# Side-chain replacements in a minibinder against a DUF2147 protein

The target was a DUF2147 domain-containing protein from Sphingomonadales: MTLARITIALTLLFTASTSTATAAGNKSQGVWKNPSGSVHVRAEPCGKFMCGVVVWANDKAIADAKKGSNKPLVGSSLFRDFKVVKDGVWRGRVFVPDIGKTFSGTITVLDENRLEGKGCLLGGIGCRSQIWTRISA

The starting binder was an 88-residue helical minibinder: GLGLWSPAEVKRAFDQVLEKLARDPLTRRDLERLMDGLEVFFGPDSEVVREARAALADGSDGAFARMRDRLRVAFRELRREFVRRYLN

Structure prediction before any mutation:
Amino acid sequence: MTLARITIALTLLFTASTSTATAAGNKSQGVWKNPSGSVHVRAEPCGKFMCGVVVWANDKAIADAKKGSNKPLVGSSLFRDFKVVKDGVWRGRVFVPDIGKTFSGTITVLDENRLEGKGCLLGGIGCRSQIWTRISA
Amino acid sequence: GLGLWSPAEVKRAFDQVLEKLARDPLTRRDLERLMDGLEVFFGPDSEVVREARAALADGSDGAFARMRDRLRVAFRELRREFVRRYLN
């Protein structure tokens, strides 16, 4: 069983935005919810990368996060420094507050409203995938 | 939960790692793929990470076999401590 519950991709098509109407980068930005709906993350630019910041979480998610982190969950940067590694696929770092650890992660945009996050505890061993759904642009 | 890894899911992933290490030889590709996780869990300056880098530099089947045994010990200890801290 994999440990990675969530890997979120942010597009690095920062310059491709000038090609405009077909830019894939717009499809990764916005607010996404995890499968259970317990956490909402805004995917947004952060310097030359894309990051994901928690904009809302339910009480249970907040309580679970306190087990591994002494910082507030809402406002936390969960997805860090994601960059494109091939068409439709991003790699970056994922912070997991419940255990206070950061892992490598990979995200694939499946379509405008679905994004697959995949993370592995140890390089392809202990992997989990989740489908996140869009809440807003 | 967060929708991220719970402590129980982390424990199960340690079990998966230990099962693989018990079942399969450690390849160069396996060790290269493990390095980020080793740095996260043991620290970038830890003895385990230094030994893993040395095994990659050596590149011999014997070096990988010894590293596999080292990792089995290291992950067994790590899992024990993780369970104590987060699942007690």

The site combined target strands carrying V96, F103 and L121 with loops carrying I99, L122 and I125. Alongside these hydrophobic residues lay polar ones, including D98, R128 and Q130. The binder met this surface with its N-terminal loop and helices 1, 2 and 4.

All structures and effects described here came from a structure prediction model, and real binding may differ. Each design made one replacement in the baseline, meaning the best design so far, initially the starting binder.

## 1. W5Q

With W5Q introduced, the binder's predicted affinity held steady. In the N-terminal loop, W5 had rested against target F103, G119 and C120, whereas glutamine lay against target R128. Binder L2 and L21 picked up hydrophobic contacts, which may have offset the missing ring. The baseline kept W5.

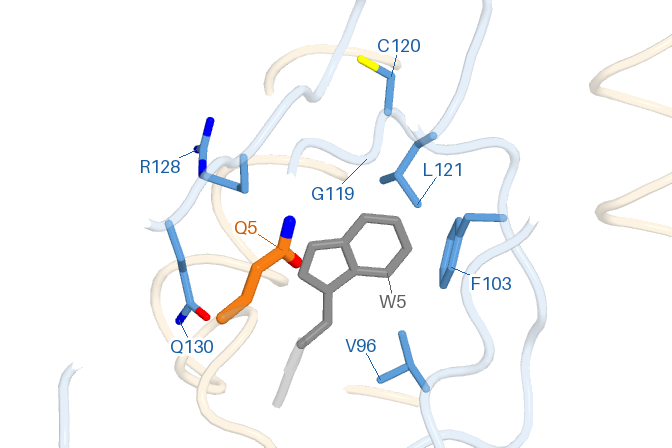
W5Q, with the old side chain in gray, the new in orange and target residues, including F103, C120 and R128, in blue. Dashes in these pictures mark polar contacts in a single prediction; the text counts only contacts that most of the models share.

## 2. P7I

The P7I variant's computed affinity seemed the same as the baseline's. P7, in helix 1, had made no consistent contact, and isoleucine only grazed target K67, probably burying too little surface to matter. Proline stayed.

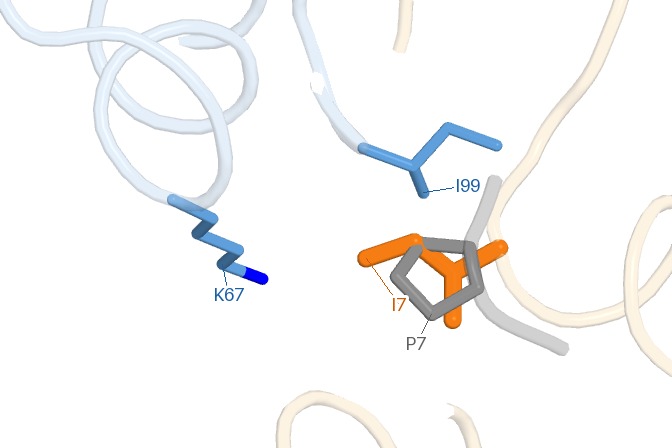
P7I with target K67 and I99.

## 3. S6W

S6W gave a binder predicted to be on par with the baseline. The loop serine had no lasting partner, while tryptophan reached target V96 and R128. Its neighbor W5 lost target F103, however, so one contact may simply have been traded for another. Serine was retained.

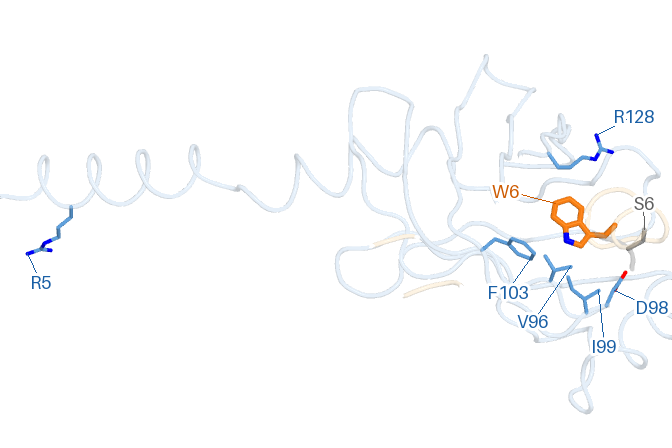
S6W with target V96, F103 and R128.

## 4. V10H

With V10H, the modelled association seemed to hold. V10, in helix 1, had touched target I99, and histidine kept that contact while adding target F103. The cost of placing a polar ring among hydrophobic groups may have cancelled the gain. The baseline was unchanged.

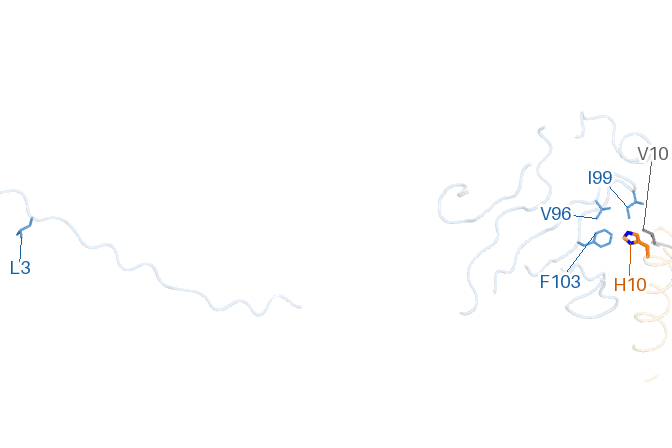
V10H with target V96, I99 and F103.

## 5. E9K

For predicted binding, E9K was neutral and was set aside. Both glutamate and lysine at this helix 1 position leaned against target R128, with no salt bridge. Tolerance of a charge reversal suggested that charge here contributed little in this pose.

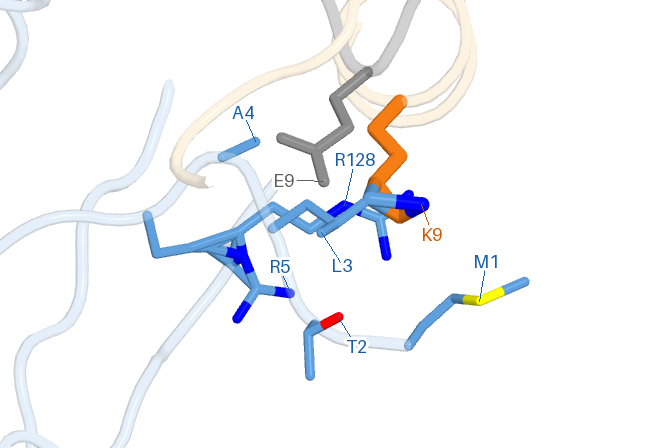
E9K with target R128 and the target's N-terminal residues.

## 6. V10I

The computed outcome of V10I for target engagement was no change. Isoleucine met target I99 just as valine had, its extra carbon finding no new partner. Elsewhere, binder W5 gained target L121, while binder L2 lost a backbone hydrogen bond to target N34. Valine stayed.

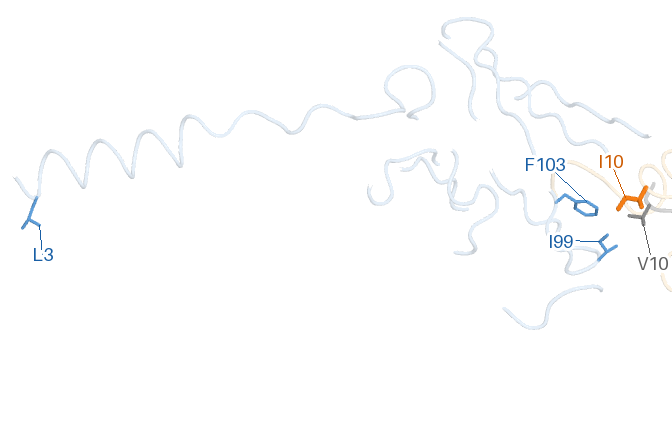
V10I with target I99 and F103.

## 7. L2A

With L2A introduced, predicted affinity rose. In the N-terminal loop, L2 had contacted target V39, L73, P97 and D98, with a backbone hydrogen bond to N34. Alanine kept L73 and P97, and its backbone bonded to D98 instead.

A smaller side chain may have let the loop settle more comfortably, a reminder that more contacts need not mean a better fit. This design became the baseline.

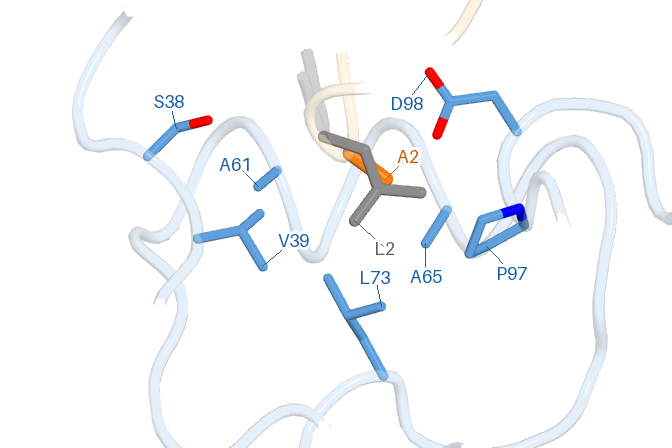
L2A with target V39, L73, P97 and D98.

## 8. G1H

The G1H variant's modelled affinity appeared to match the baseline's. The binder's first residue already had a backbone hydrogen bond to target D64, and as histidine it added one to S38. Binder G3 lost its bond to target Q130, perhaps evening the balance. Glycine was kept.

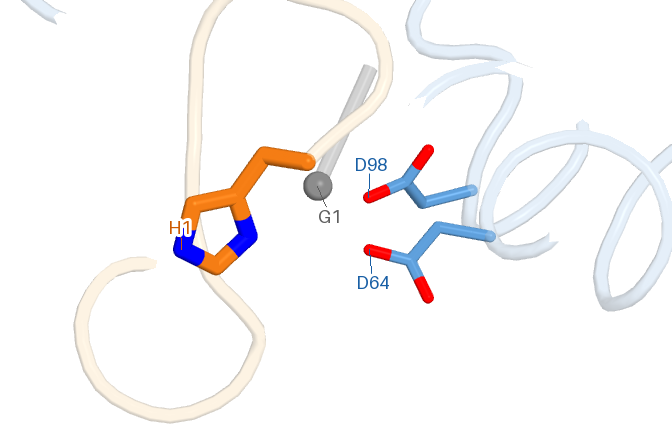
G1H with target D64 and D98.

## 9. G37H

G37H yielded a binder expected to perform about as well as the baseline. G37, in helix 2, had only brushed target S104. Histidine reached target L121 and L122 and hydrogen-bonded to the L121 backbone, but binder W5, Q16 and L38 each lost a contact, possibly the price of making room. It was not carried forward.

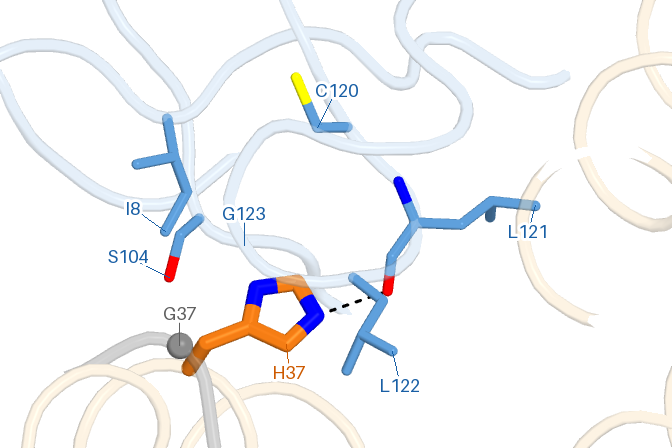
G37H with target S104, L121 and L122.

## 10. G3L

With G3L, the predicted association seemed unchanged. The loop glycine's backbone hydrogen bond to target Q130 gave way to leucine contacts with target V39, L78 and P97. Meanwhile binder A2 let go of target L73, P97 and D98, suggesting that the two neighbors competed for one patch. G3 remained.

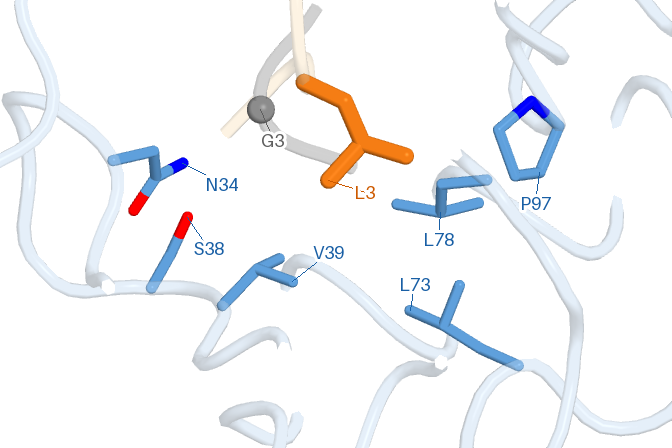
G3L with target V39, L78 and P97.

## 11. V17L

For predicted binding, V17L was strongly beneficial. In helix 1, valine had touched target L121, L122 and I125, while leucine touched only L122 and I125, so local contacts alone did not explain the gain.

The longer side chain may have reseated the binder. Its W5 gained a hydrogen bond to the backbone of target G126 and its P7 met target I99, although A2 and L4 lost backbone hydrogen bonds. The baseline now carried L2A and V17L.

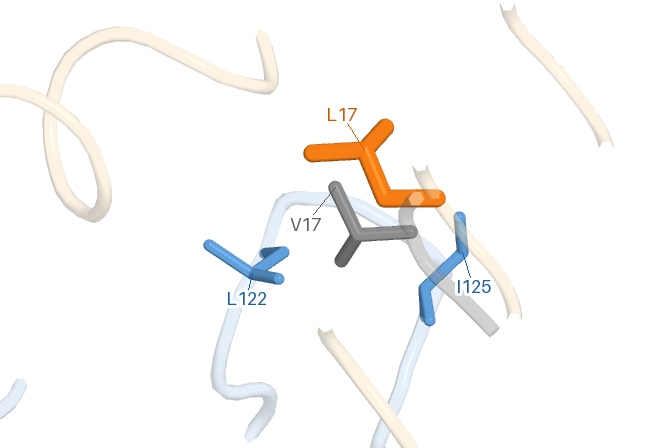
V17L with target L122 and I125, the old binder laid onto the new pose.

## 12. G37F

The computed outcome of G37F was a large loss of engagement. Glycine had skimmed target L121 and L122, and phenylalanine pressed against both, plus F103. Binder D36 gained a salt bridge to target R93, but binder F14 and F41 lost target L122, and R33 lost its backbone hydrogen bond to target G123.

The ring plausibly displaced better contacts. Histidine had been tolerated here, but it was smaller, could hydrogen-bond and was tried before V17L. Glycine stayed.

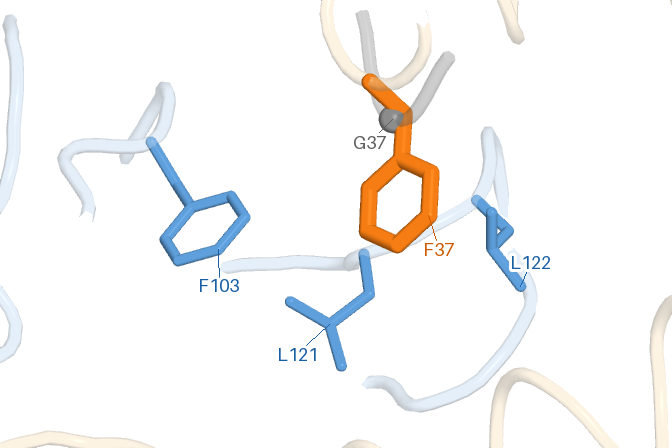
G37F with target F103, L121 and L122.

## 13. L34V

With L34V introduced, predicted affinity fell sharply. Both side chains touched target L122 from helix 2, and the only contact lost was a backbone hydrogen bond from binder L4 to target R128. That hardly explained so large a drop. Valine is shorter and less suited to helices, so it may have supported this face poorly. Leucine was retained.

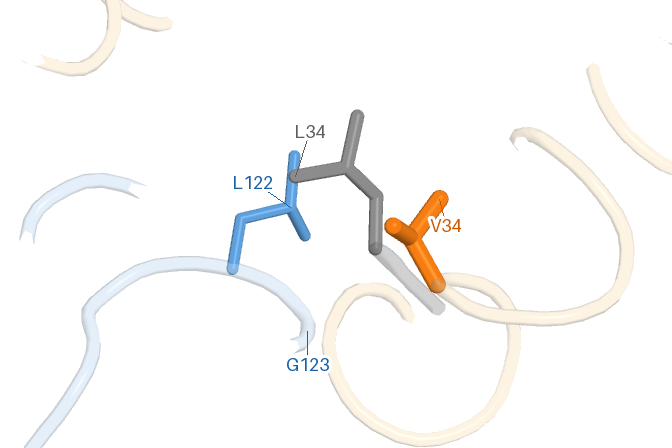
L34V with target L122 and G123, the old binder laid onto the new pose.

## 14. F14D

The F14D variant's computed affinity seemed far lower than the baseline's. F14, in helix 1, had lain against target L122. With aspartate, the binder could not be placed reliably, leaving no new contacts to interpret. Burying a charge is costly, and doing so could have disturbed the interface or the binder's own fold. F14 was kept.

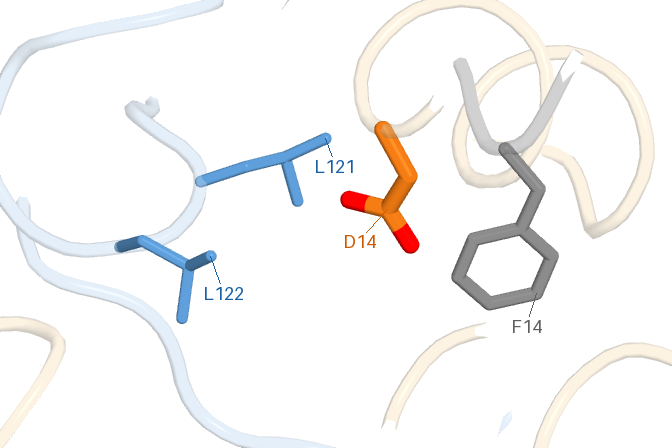
F14D with target L121 and L122.

## 15. Y86L

Y86L gave what was predicted to be a far poorer binder than the baseline. From helix 4, tyrosine had contacted target K67 and I99 and hydrogen-bonded to the I99 backbone. Leucine touched target D98 and I99 but had no hydroxyl to offer.

Binder W5 also lost target V96 and L121, suggesting that the tyrosine's reach and hydrogen bond helped position the wider interface. The baseline kept Y86.

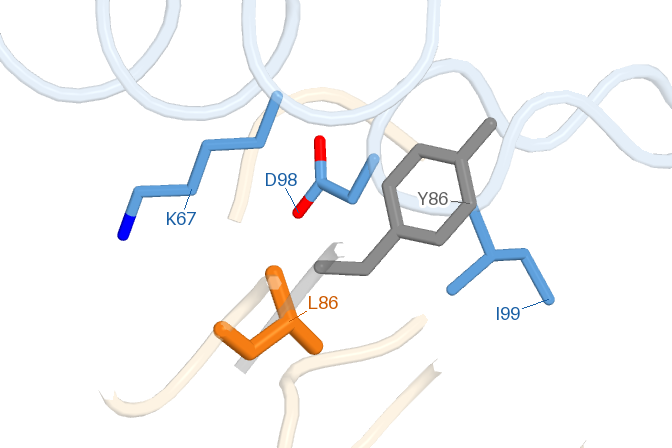
Y86L with target K67, D98 and I99, the old binder laid onto the new pose.

## 16. A13Y

With A13Y, the modelled association seemed to deteriorate greatly. A13, in helix 1, had sat against target L121. Tyrosine extended to target I125 and G126 as well, while binder V10 lost L121. The ring may have wedged the helix away from a surface that alanine let it approach closely. Alanine remained.

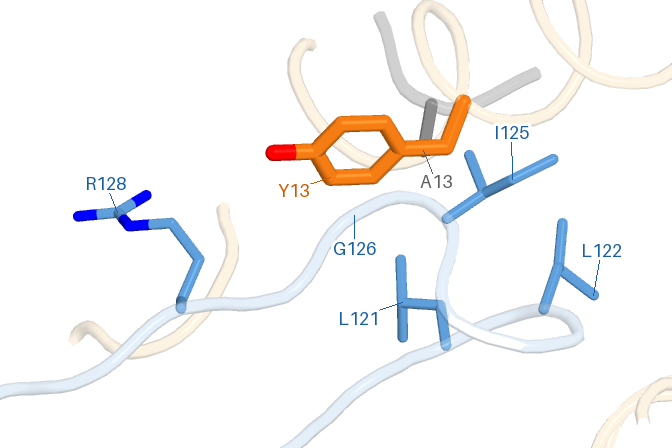
A13Y with target L121, I125 and G126.

## 17. E9D

For predicted binding, E9D was beneficial. In this baseline, binder E9 formed a salt bridge with target R128, and aspartate preserved it. Binder L4 gained target K118 and R128, and P7 gained target D98.

The shorter, less flexible acid may have held the charge pair in a better geometry. E9K had been neutral, but in a baseline with no such bridge to lose. E9D was carried forward.

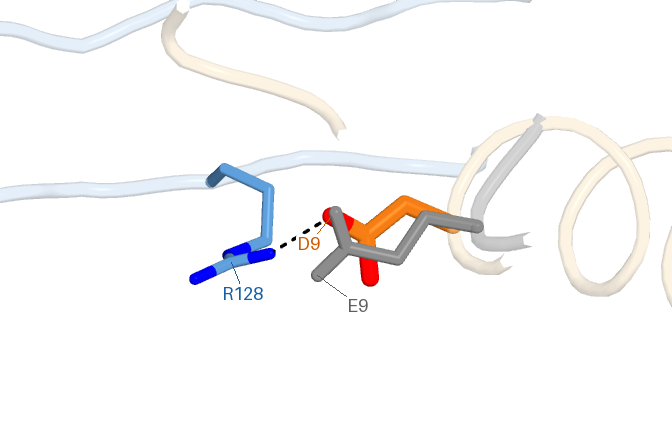
E9D with target R128.

## 18. W5I

The modelled outcome of W5I for target engagement was a loss. Tryptophan had spanned target V96, F103, G119, C120, L121 and R128 and hydrogen-bonded to the G126 backbone. Isoleucine kept only V96, F103 and L121.

W5Q had been tolerated when W5 covered less of the target and lacked that bond, so the ring's value probably depended on how the binder was seated. Tryptophan stayed.

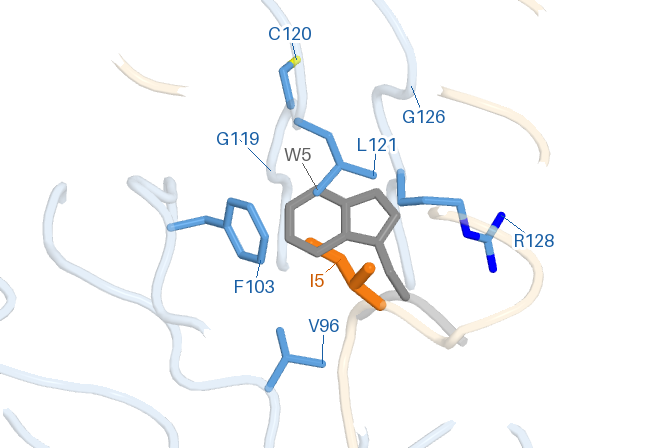
W5I with target V96, F103, L121 and G126.

## The final design and what the target favors

The best design in the series carried L2A, V17L and E9D, and was predicted to bind far better than the start, with a confidently modelled interface.

Its sequence was: GAGLWSPADVKRAFDQLLEKLARDPLTRRDLERLMDGLEVFFGPDSEVVREARAALADGSDGAFARMRDRLRVAFRELRREFVRRYLN

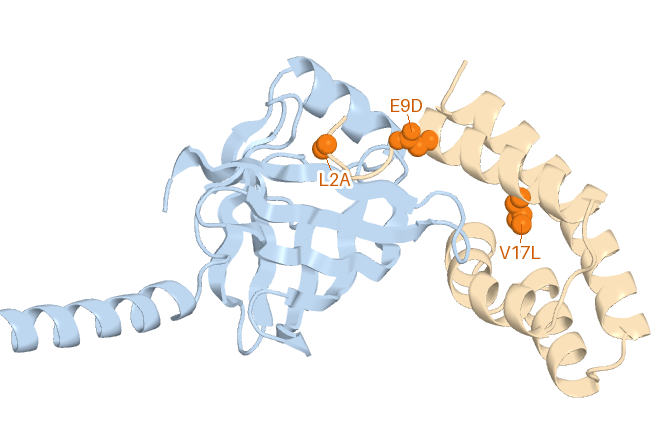
The final complex, with the target in pale blue, the binder in pale orange and side chains differing from the start as orange spheres.

The predictions favored a hydrophobic cluster around target L122, built from binder F14, L17 and L34, with leucine much preferred to valine at both 17 and 34. Binder F41 and F75 also touched L122, and F82 met target I99, though none of these was varied.

Beyond that cluster, they favored aromatic side chains able to hydrogen-bond to the target backbone, namely Y86 by target I99 and, in the final pose, W5 by target G126. A short acid at binder position 9 suited target R128. Small residues were preferred at binder positions 2 and 13, and neither replacement bettered glycine at 37. Positions 1, 3, 6, 7 and 10 were indifferent to the replacements tried.

The models argued against aspartate at binder position 14, large aromatic rings at 13 or 37, and aliphatic substitutes at 5 or 86. Added bulk often gained contacts at its neighbors' expense, so a replacement was best judged by its predicted effect on the whole interface.